# Substitutions in a minibinder against ATP synthase subunit delta

The binder covered a helical surface of bacterial ATP synthase subunit delta, where leucine, alanine and aromatic side chains formed a hydrophobic patch bordered by arginines, lysines and other polar residues.

Target sequence: MLSKGGDPLRDFTISRRYAKALLFLGQEDGNYLRYGKELEAFRSLLQKETQVKEILASPIYESTSRTKLLNLILEKTDFSPTTKSFLQLLQSKGRLGYLEGICLYYQQLTDELSNVTRAVVTSANKLSEDIIHRIQEALKQVVKKEVLVTVKEDPAIIGGIVAQVGDLLLDGSLQTQLKRLKESLRRGEGI

Starting binder, 65 residues: MSELDLEEMSAAEKAELDRLLDEAERAEDEEGGEEGVMRTLAMIVRFIVRFNRRLRRRRRRRRRQ

The two are predicted to dock like this:
């Protein structure tokens, strides 16, 4: 990523491979949710500390210096030995530049294992908590999974609410969307 | 604390790590063998965990003497 020319398919493949390796370890010891939280915490730390991110990811700096910096940072964390060692492996391979992709793919994998679905709800106006809860409950009934809702405001949307969960697109008023979901559930259950 | 202190590795430990890293590098450059790459990376992480744990034990014992 940094000094290497990027092949997007290779970059995704590398991120997937490291994410799967960490998931394998986390499934083996039952800590896969913890490892995901710790990995996200490290990503968030680097987003806030851009100079640290540049030093750790840049080939301009010596490998020994980058390793020492990483170890100093990890010493201040309560991360598991597995997460710390995983990050050390990434550093030793010059792969900390893939951290964003690794975090994203790891989250997708752990969402699947935890039977969680993520939904994006876009509205022209701010949604009340009541409306968000109604959408969440309706989606849970349709997908039979826990639903995590992210709300976005987009004034360019003409009237109403747009919700997307995978291939499912809900457009219109909450009551119309609830009627569509109720009808889908009735048909699916053979009532 | 040093989580990965390569200067404290024995020659045998360094050789094992180098072999595993080379194995992972080859597997990552080839199409196919996705499960093998995943397992090799997991093995390297386990190696680093074990080494760091042993290093901490060695350091504690020296201090208690």
């Amino acid at each position: 990523m940094l000094s290497k020319g990027g092949d997007p398919l290779r970059d995704f493949t590398i991120s997937r491979r490291y994410a799967k390796a960490l998931l394998f370890l986390g499934q083996e010891d039952g800590n896969y949710l913890r490892y995901g939280k710790e990995l996200e915490a490290f990503r968030s730390l680097l987003q806030k500390e851009t100079q640290v991110k540049e030093i750790l990811a840049s080939p301009i700096y010596e490998s020994t210096s980058r390793t020492k910096l990483l170890n100093l940072i990890l010493e201040k964390t309560d991360f598991s030995p597995t997460t710390k060692s995983f990050l050390q492996l990434l550093q030793s391979k010059g792969r900390l530049g893939y951290l964003e992709g690794i975090c994203l793919y790891y989250q997708q994998l752990t969402d699947e294992l935890s039977n969680v679905t993520r939904a994006v709800v876009t509205s022209a106006n701010k949604l009340s908590e009541d409306i968000i809860h109604r959408i969440q409950e309706a989606l849970k009934q349709v997908v039979k999974k826990e639903v995590l809702v992210t709300v976005k405001e987009d004034p360019a949307i003409i009237g109403g609410i747009v919700a997307q969960v995978g291939d499912l697109l809900l457009d219109g008023s909450l009551q119309t969307q609830l009627k569509r979901l109720k009808e889908s559930l009735r048909r699916g259950e053979g009532i | 604390m040093s989580e990965l202190d390569l200067e404290e590795m024995s020659a045998a430990e360094k050789a094992e790590l180098d072999r595993l890293l080379d194995e992972a590098e080859r597997a990552e450059d080839e199409e196919g063998g996705e499960e093998g790459v995943m397992r090799t990376l997991a093995m390297i992480v386990r190696f680093i965990v074990r080494f760091n744990r042993r290093l901490r034990r060695r350091r504690r014992r020296r201090r208690r003497q």

All structures and binding effects below came from model predictions, and experiments might tell a different story.

The binder's second helix supplied most of the starting interface, laying Met38, Leu41, Ala42, Val45 and their neighbours across the patch. Each design was made from the best one so far, the incumbent, and compared with it.

## Design 1: N52V

N52V was predicted to weaken binding. Binder Asn52, in the second helix, had formed a hydrogen bond to target Gln88, which a valine side chain cannot do. The variant could not be placed reliably on the target, so the loss of that bond was only a likely cause.

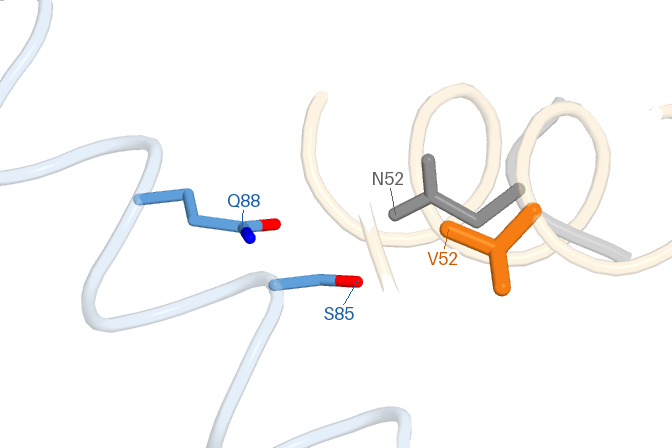
N52V near target Ser85 and Gln88, with the old side chain in gray, the new one in orange and target residues in blue. Dashes in these pictures mark polar contacts in a single prediction; the text follows the consensus of the predictions, so the two can differ.

## Design 2: N52Q

The calculation strongly disfavored N52Q. Glutamine kept the amide but set it one carbon farther out, and no dependable complex emerged. Together with valine, this suggested that the bond to target Gln88 needed both a polar group and the proper reach.

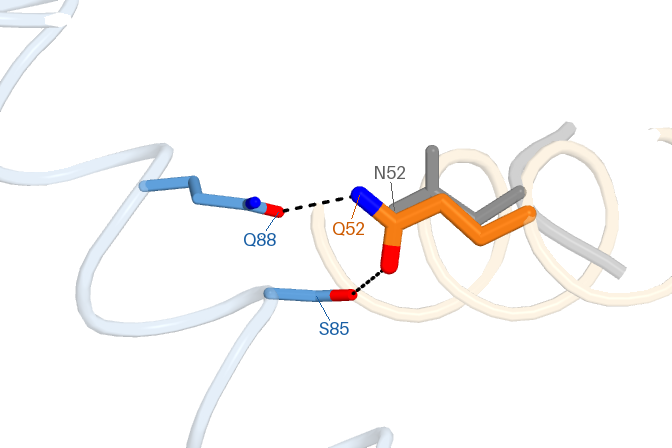
N52Q beside target Ser85 and Gln88.

## Design 3: E25L+E34R

With E25L+E34R, the modelled interaction got much weaker. Binder Glu25, in the first helix, had no stable target contact, whereas Glu34, in the second, had formed salt bridges with target Arg16 and Arg17. Charge repulsion was plausible, but the binding mode was uncertain and neither substitution was tested alone.

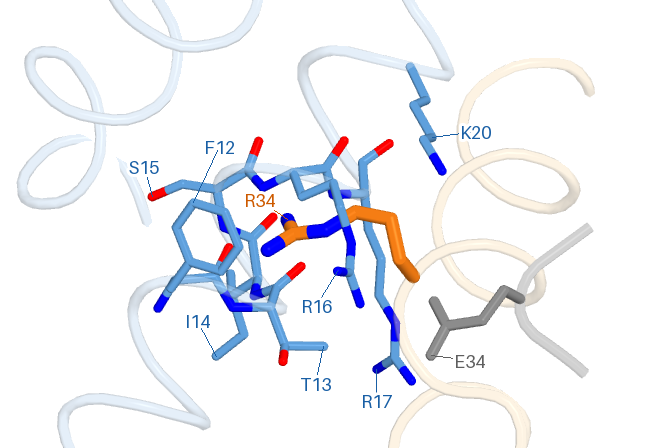
E34R overlaid on the earlier pose, near target Arg16, Arg17 and Lys20.

## Design 4: A42I

A42I was predicted to impair binding severely. Binder Ala42 had rested against target Phe24 and Leu25 in the middle of the patch. The variant found no convincing placement, perhaps because a branched side chain crowded a space suited to a methyl group.

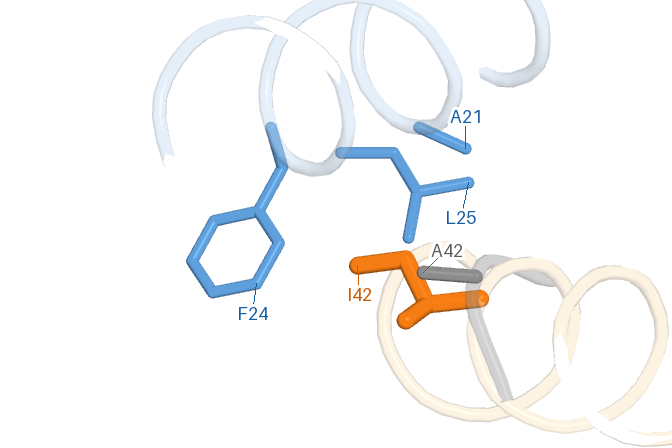
A42I with target Ala21, Phe24 and Leu25.

## Design 5: E34Q+M38D

The predicted effect of E34Q+M38D was strongly negative. Glutamine removed the charge facing target Arg16 and Arg17, while aspartate put a charge where binder Met38 had lain against target Lys20, Ala21 and Phe24. Either could have been costly, and the new contacts remained unresolved.

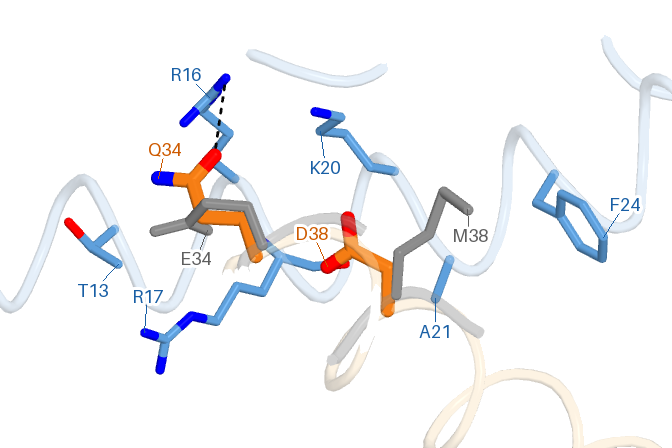
E34Q+M38D near target Arg16, Arg17, Lys20, Ala21 and Phe24.

## Design 6: M1W+R46W

M1W+R46W was disfavored by the calculation. At the binder's terminus, residue 1 went from grazing target Glu75 to grazing Gln88. In the second helix, Trp46 kept arginine's contact with target Leu25 but lost its salt bridge to target Glu28. That loss was a plausible cause, though the pairing left it unproven.

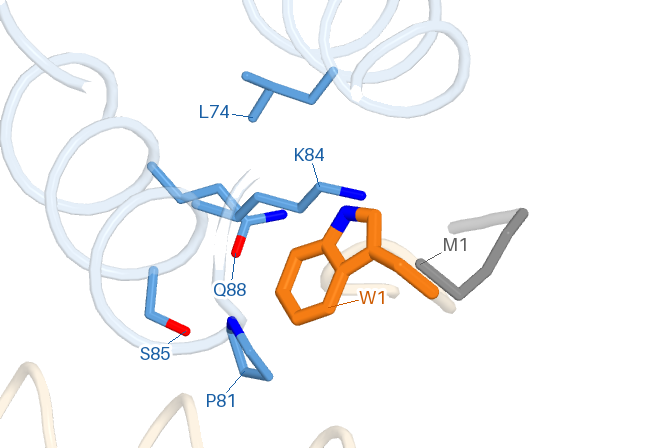
M1W near target Lys84 and Gln88, with the old binder overlaid on the new pose.

## Design 7: L4A

L4A was predicted to weaken binding greatly. Binder Leu4, in the N-terminal loop, had leaned on target Gln88. Alanine may have been too short to do so, although no trustworthy complex was available to check this.

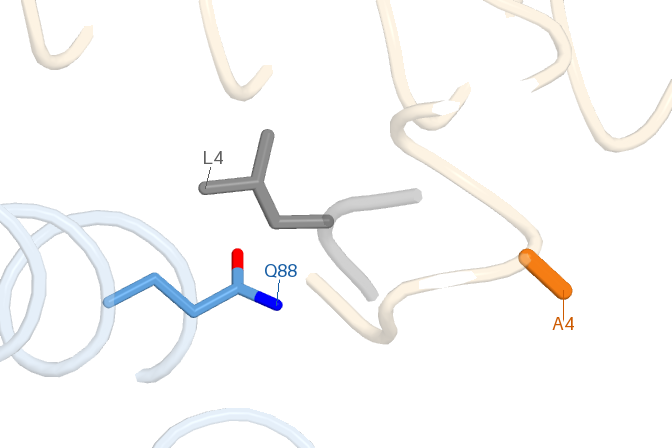
L4A overlaid on the earlier pose, beside target Gln88.

## Design 8: E30W

The modelled interaction got weaker with E30W. Binder Glu30 lay in the loop between the helices and had no lasting target partner. The variant's position was uncertain, and the contacts did not explain the result.

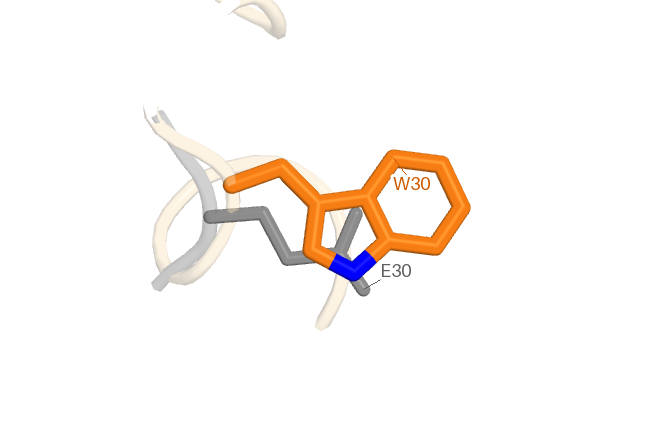
E30W overlaid on the earlier pose, with no target residue near enough to draw.

## Design 9: E3Q+E34K

E3Q+E34K was heavily disfavored by the calculation. Binder Glu3, in the terminal loop, had only brushed target Asn71 and Gln88. The complex was poorly defined, and a positive charge facing target Arg16 and Arg17 seemed the likelier problem, though this pair could not establish it.

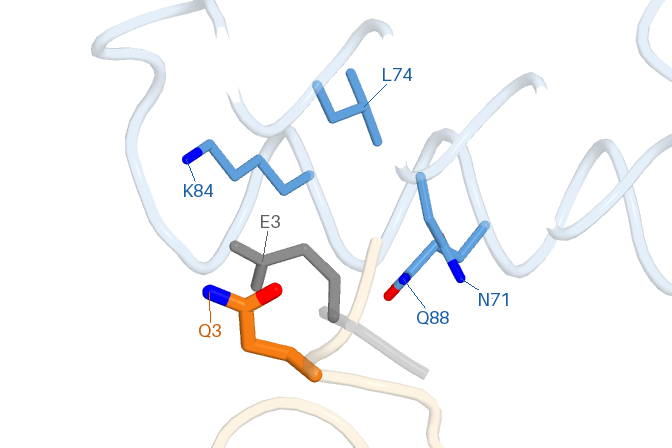
E3Q near target Asn71, Leu74, Lys84 and Gln88.

## Design 10: E28K

E28K had a large negative predicted effect. Binder Glu28, in the first helix, had formed a salt bridge with target Lys93. Lysine presumably turned attraction into repulsion, and the binder no longer docked convincingly.

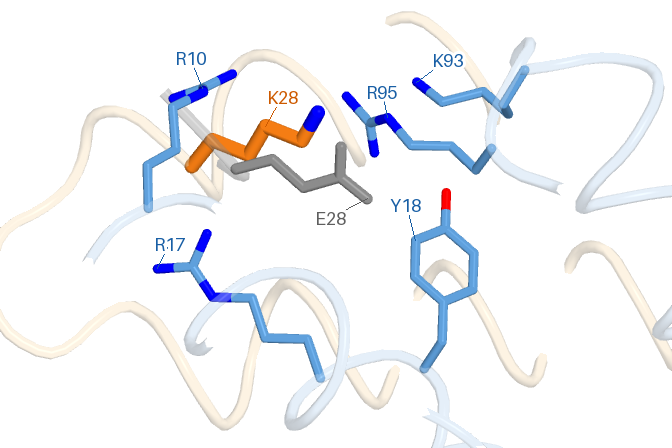
E28K overlaid on the earlier pose, near target Lys93 and Arg95.

## Design 11: E25P

E25P was predicted to impair binding sharply. Binder Glu25 had no persistent target contact to lose, yet the variant had no reliable placement. Proline lacks a backbone amide hydrogen and may have disrupted the first helix near binder Glu28.

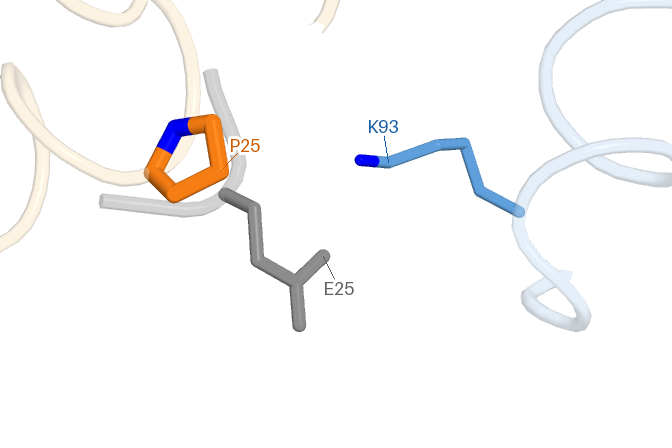
E25P with target Lys93.

## Design 12: E34P

E34P made the modelled interaction far weaker. Proline could not preserve the salt bridges to target Arg16 and Arg17, and it may also have distorted the second helix. No clear binding mode emerged, and the starting design remained the incumbent.

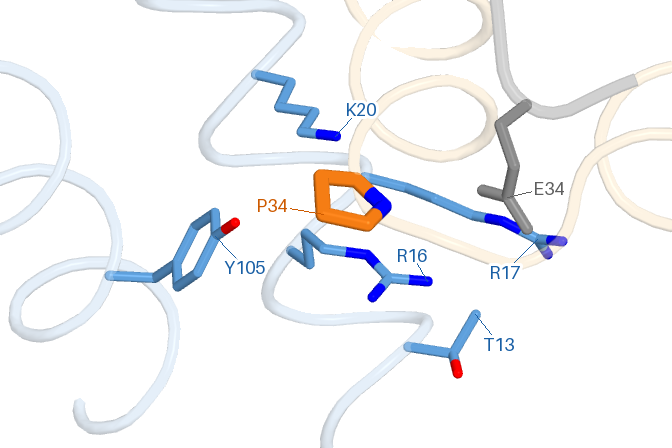
E34P overlaid on the earlier pose, near target Arg16, Arg17 and Lys20.

## Design 13: M38F

M38F was predicted to strengthen binding. Binder Phe38 covered target Lys20, Ala21 and Phe24, as methionine had, and binder Arg39 gained a contact with target Phe24. The broad, rigid ring probably fitted this surface better, with the hydrocarbon part of the lysine contributing to its seat. This design became the incumbent.

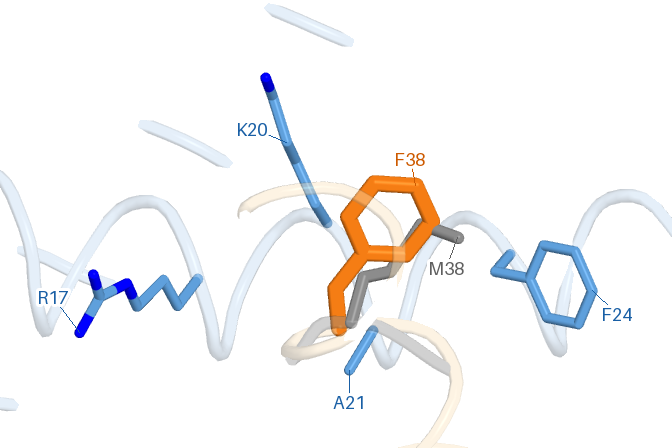
M38F among target Arg17, Lys20, Ala21 and Phe24.

## Design 14: L41Y

The calculation favored L41Y. Like leucine, binder Tyr41 lay against target Arg17, Tyr18 and Ala21, and its larger ring may have filled the site more completely. Elsewhere, binder Val45 gained contact with target Leu89, while binder Glu3 lost a salt bridge it had made to target Lys84. The new incumbent carried M38F+L41Y.

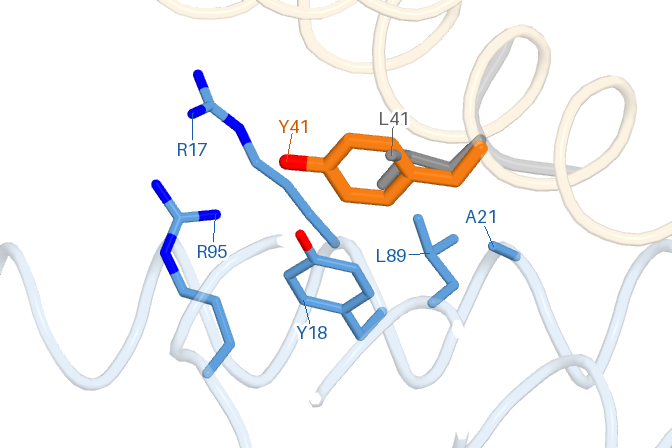
L41Y among target Arg17, Tyr18, Ala21, Leu89 and Arg95.

## Design 15: E34Y

For E34Y, the predicted effect was strongly negative. In the incumbent, binder Glu34 had a salt bridge to target Arg16 and rested against Arg17. The tyrosine variant could not be positioned with confidence, suggesting that aromatic bulk was no substitute for negative charge here.

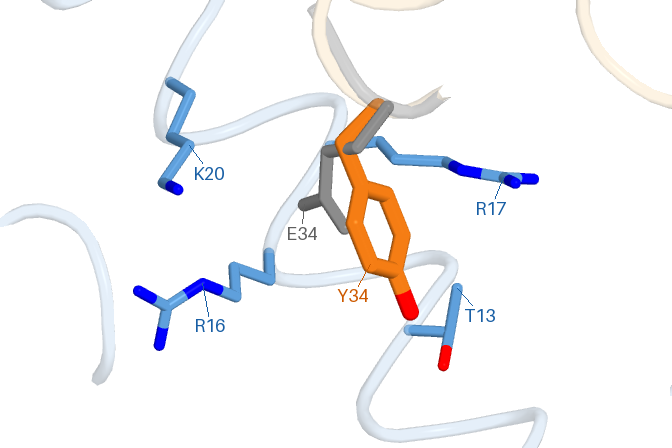
E34Y overlaid on the earlier pose, near target Arg16, Arg17 and Lys20.

## Design 16: E34K

E34K on its own was predicted to impair binding. Binder Lys34 lost glutamate's contacts with target Arg16 and Arg17 and found no stable replacement. This isolated reversal supported the inference that the basic patch repelled positive side chains.

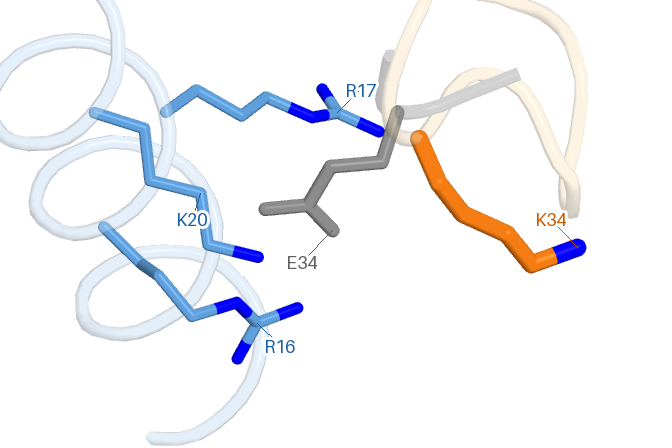
E34K with target Arg16, Arg17 and Lys20.

## Design 17: E28D+E34D

With E28D+E34D, the modelled interaction got weaker. Binder Asp34 kept the salt bridge to target Arg16 and added bridges to Arg17 and Lys20. Binder Glu28 had paired with target Lys93 and Arg95, whereas Asp28 retained only the Arg95 bridge and gained a backbone hydrogen bond to target Arg10.

Binder Asp29 also gained a salt bridge to target Arg10, and binder Val45 lost contact with target Leu89. Shortening residue 28 may have outweighed the gains, but it was not tested separately. The incumbent stayed M38F+L41Y.

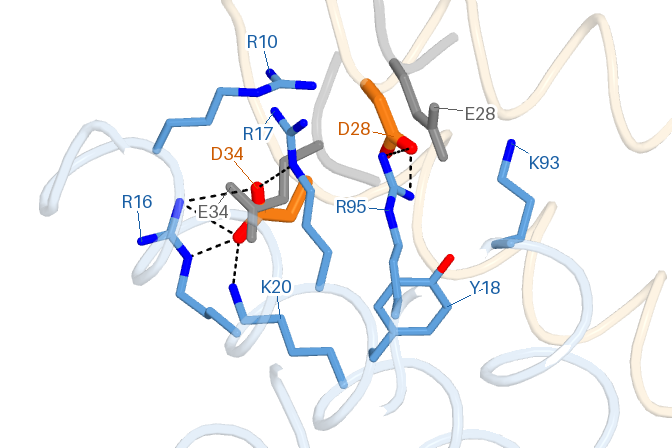
E28D+E34D near target Arg10, Arg16, Arg17, Lys20, Lys93 and Arg95.

## Design 18: E3G+E34D

E3G+E34D was predicted to improve binding. Binder Asp34 again formed salt bridges with target Arg16, Arg17 and Lys20, this time with binder Glu28 intact. Binder Glu3 had rested on target Thr67, while Gly3 only skimmed Thr67 and Ser92. Binder Ser2 gained a backbone hydrogen bond to target Thr67, and binder Val45 again lost target Leu89.

The shorter acid may have suited the basic patch, and glycine may have let the loop settle, but neither could be credited alone. Both substitutions were kept.

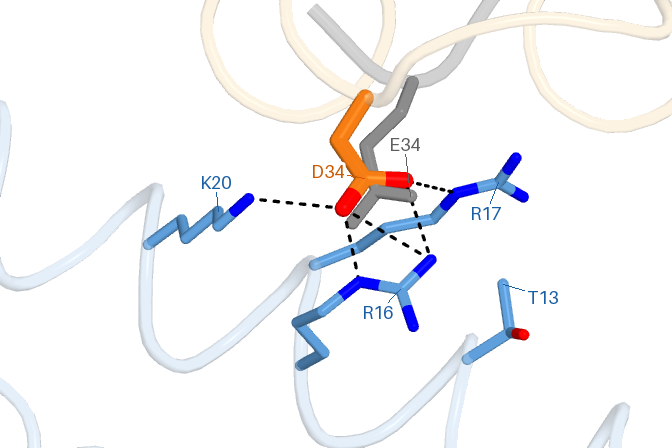
E34D with target Thr13, Arg16, Arg17 and Lys20.

## The resulting binder

The best design carried E3G+E34D+M38F+L41Y. The calculation favored it by a large margin over the start, and its interface was predicted with confidence.

Final sequence: MSGLDLEEMSAAEKAELDRLLDEAERAEDEEGGDEGVFRTYAMIVRFIVRFNRRLRRRRRRRRRQ

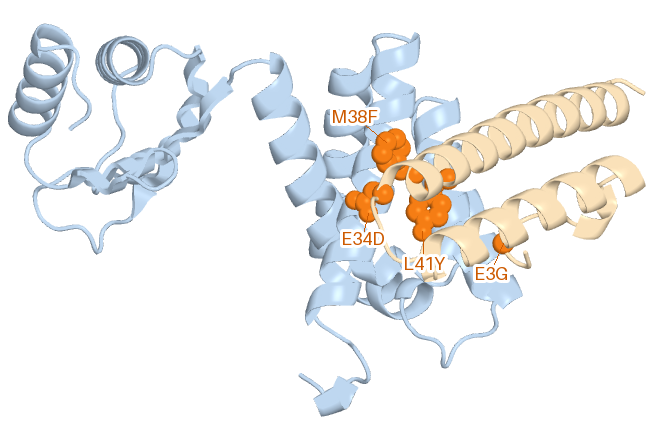
The whole final complex, with the target in pale blue, the binder in pale orange and side chains that differ from the start as orange spheres.

## What this target wanted from a binder

The predictions favored a helix with a closely fitted hydrophobic face. Aromatic rings were preferred at binder position 38, against target Phe24, and at position 41, against target Tyr18. In the final complex, binder Tyr41 also formed a hydrogen bond to target Arg95. Small alanine was preferred to isoleucine at position 42. Binder Val37, Ile44, Val45, Ile48 and Val49 completed the face but were never varied.

Around that core, the predictions favored acids at binder positions 28 and 34, facing target Arg95 and the Arg16, Arg17 and Lys20 cluster, respectively. The best combination had glutamate at 28 and aspartate at 34. It also retained binder Asn52 opposite target Gln88, and binder Arg46 opposite target Glu28.

The changes to avoid, by these calculations, were removing or reversing the binder's charge at 34, reversing it at 28, putting proline in the helices, replacing Asn52 with valine or glutamine, trimming Leu4 and placing tryptophan at 30. Extra salt bridges alone did not guarantee a stronger predicted interaction.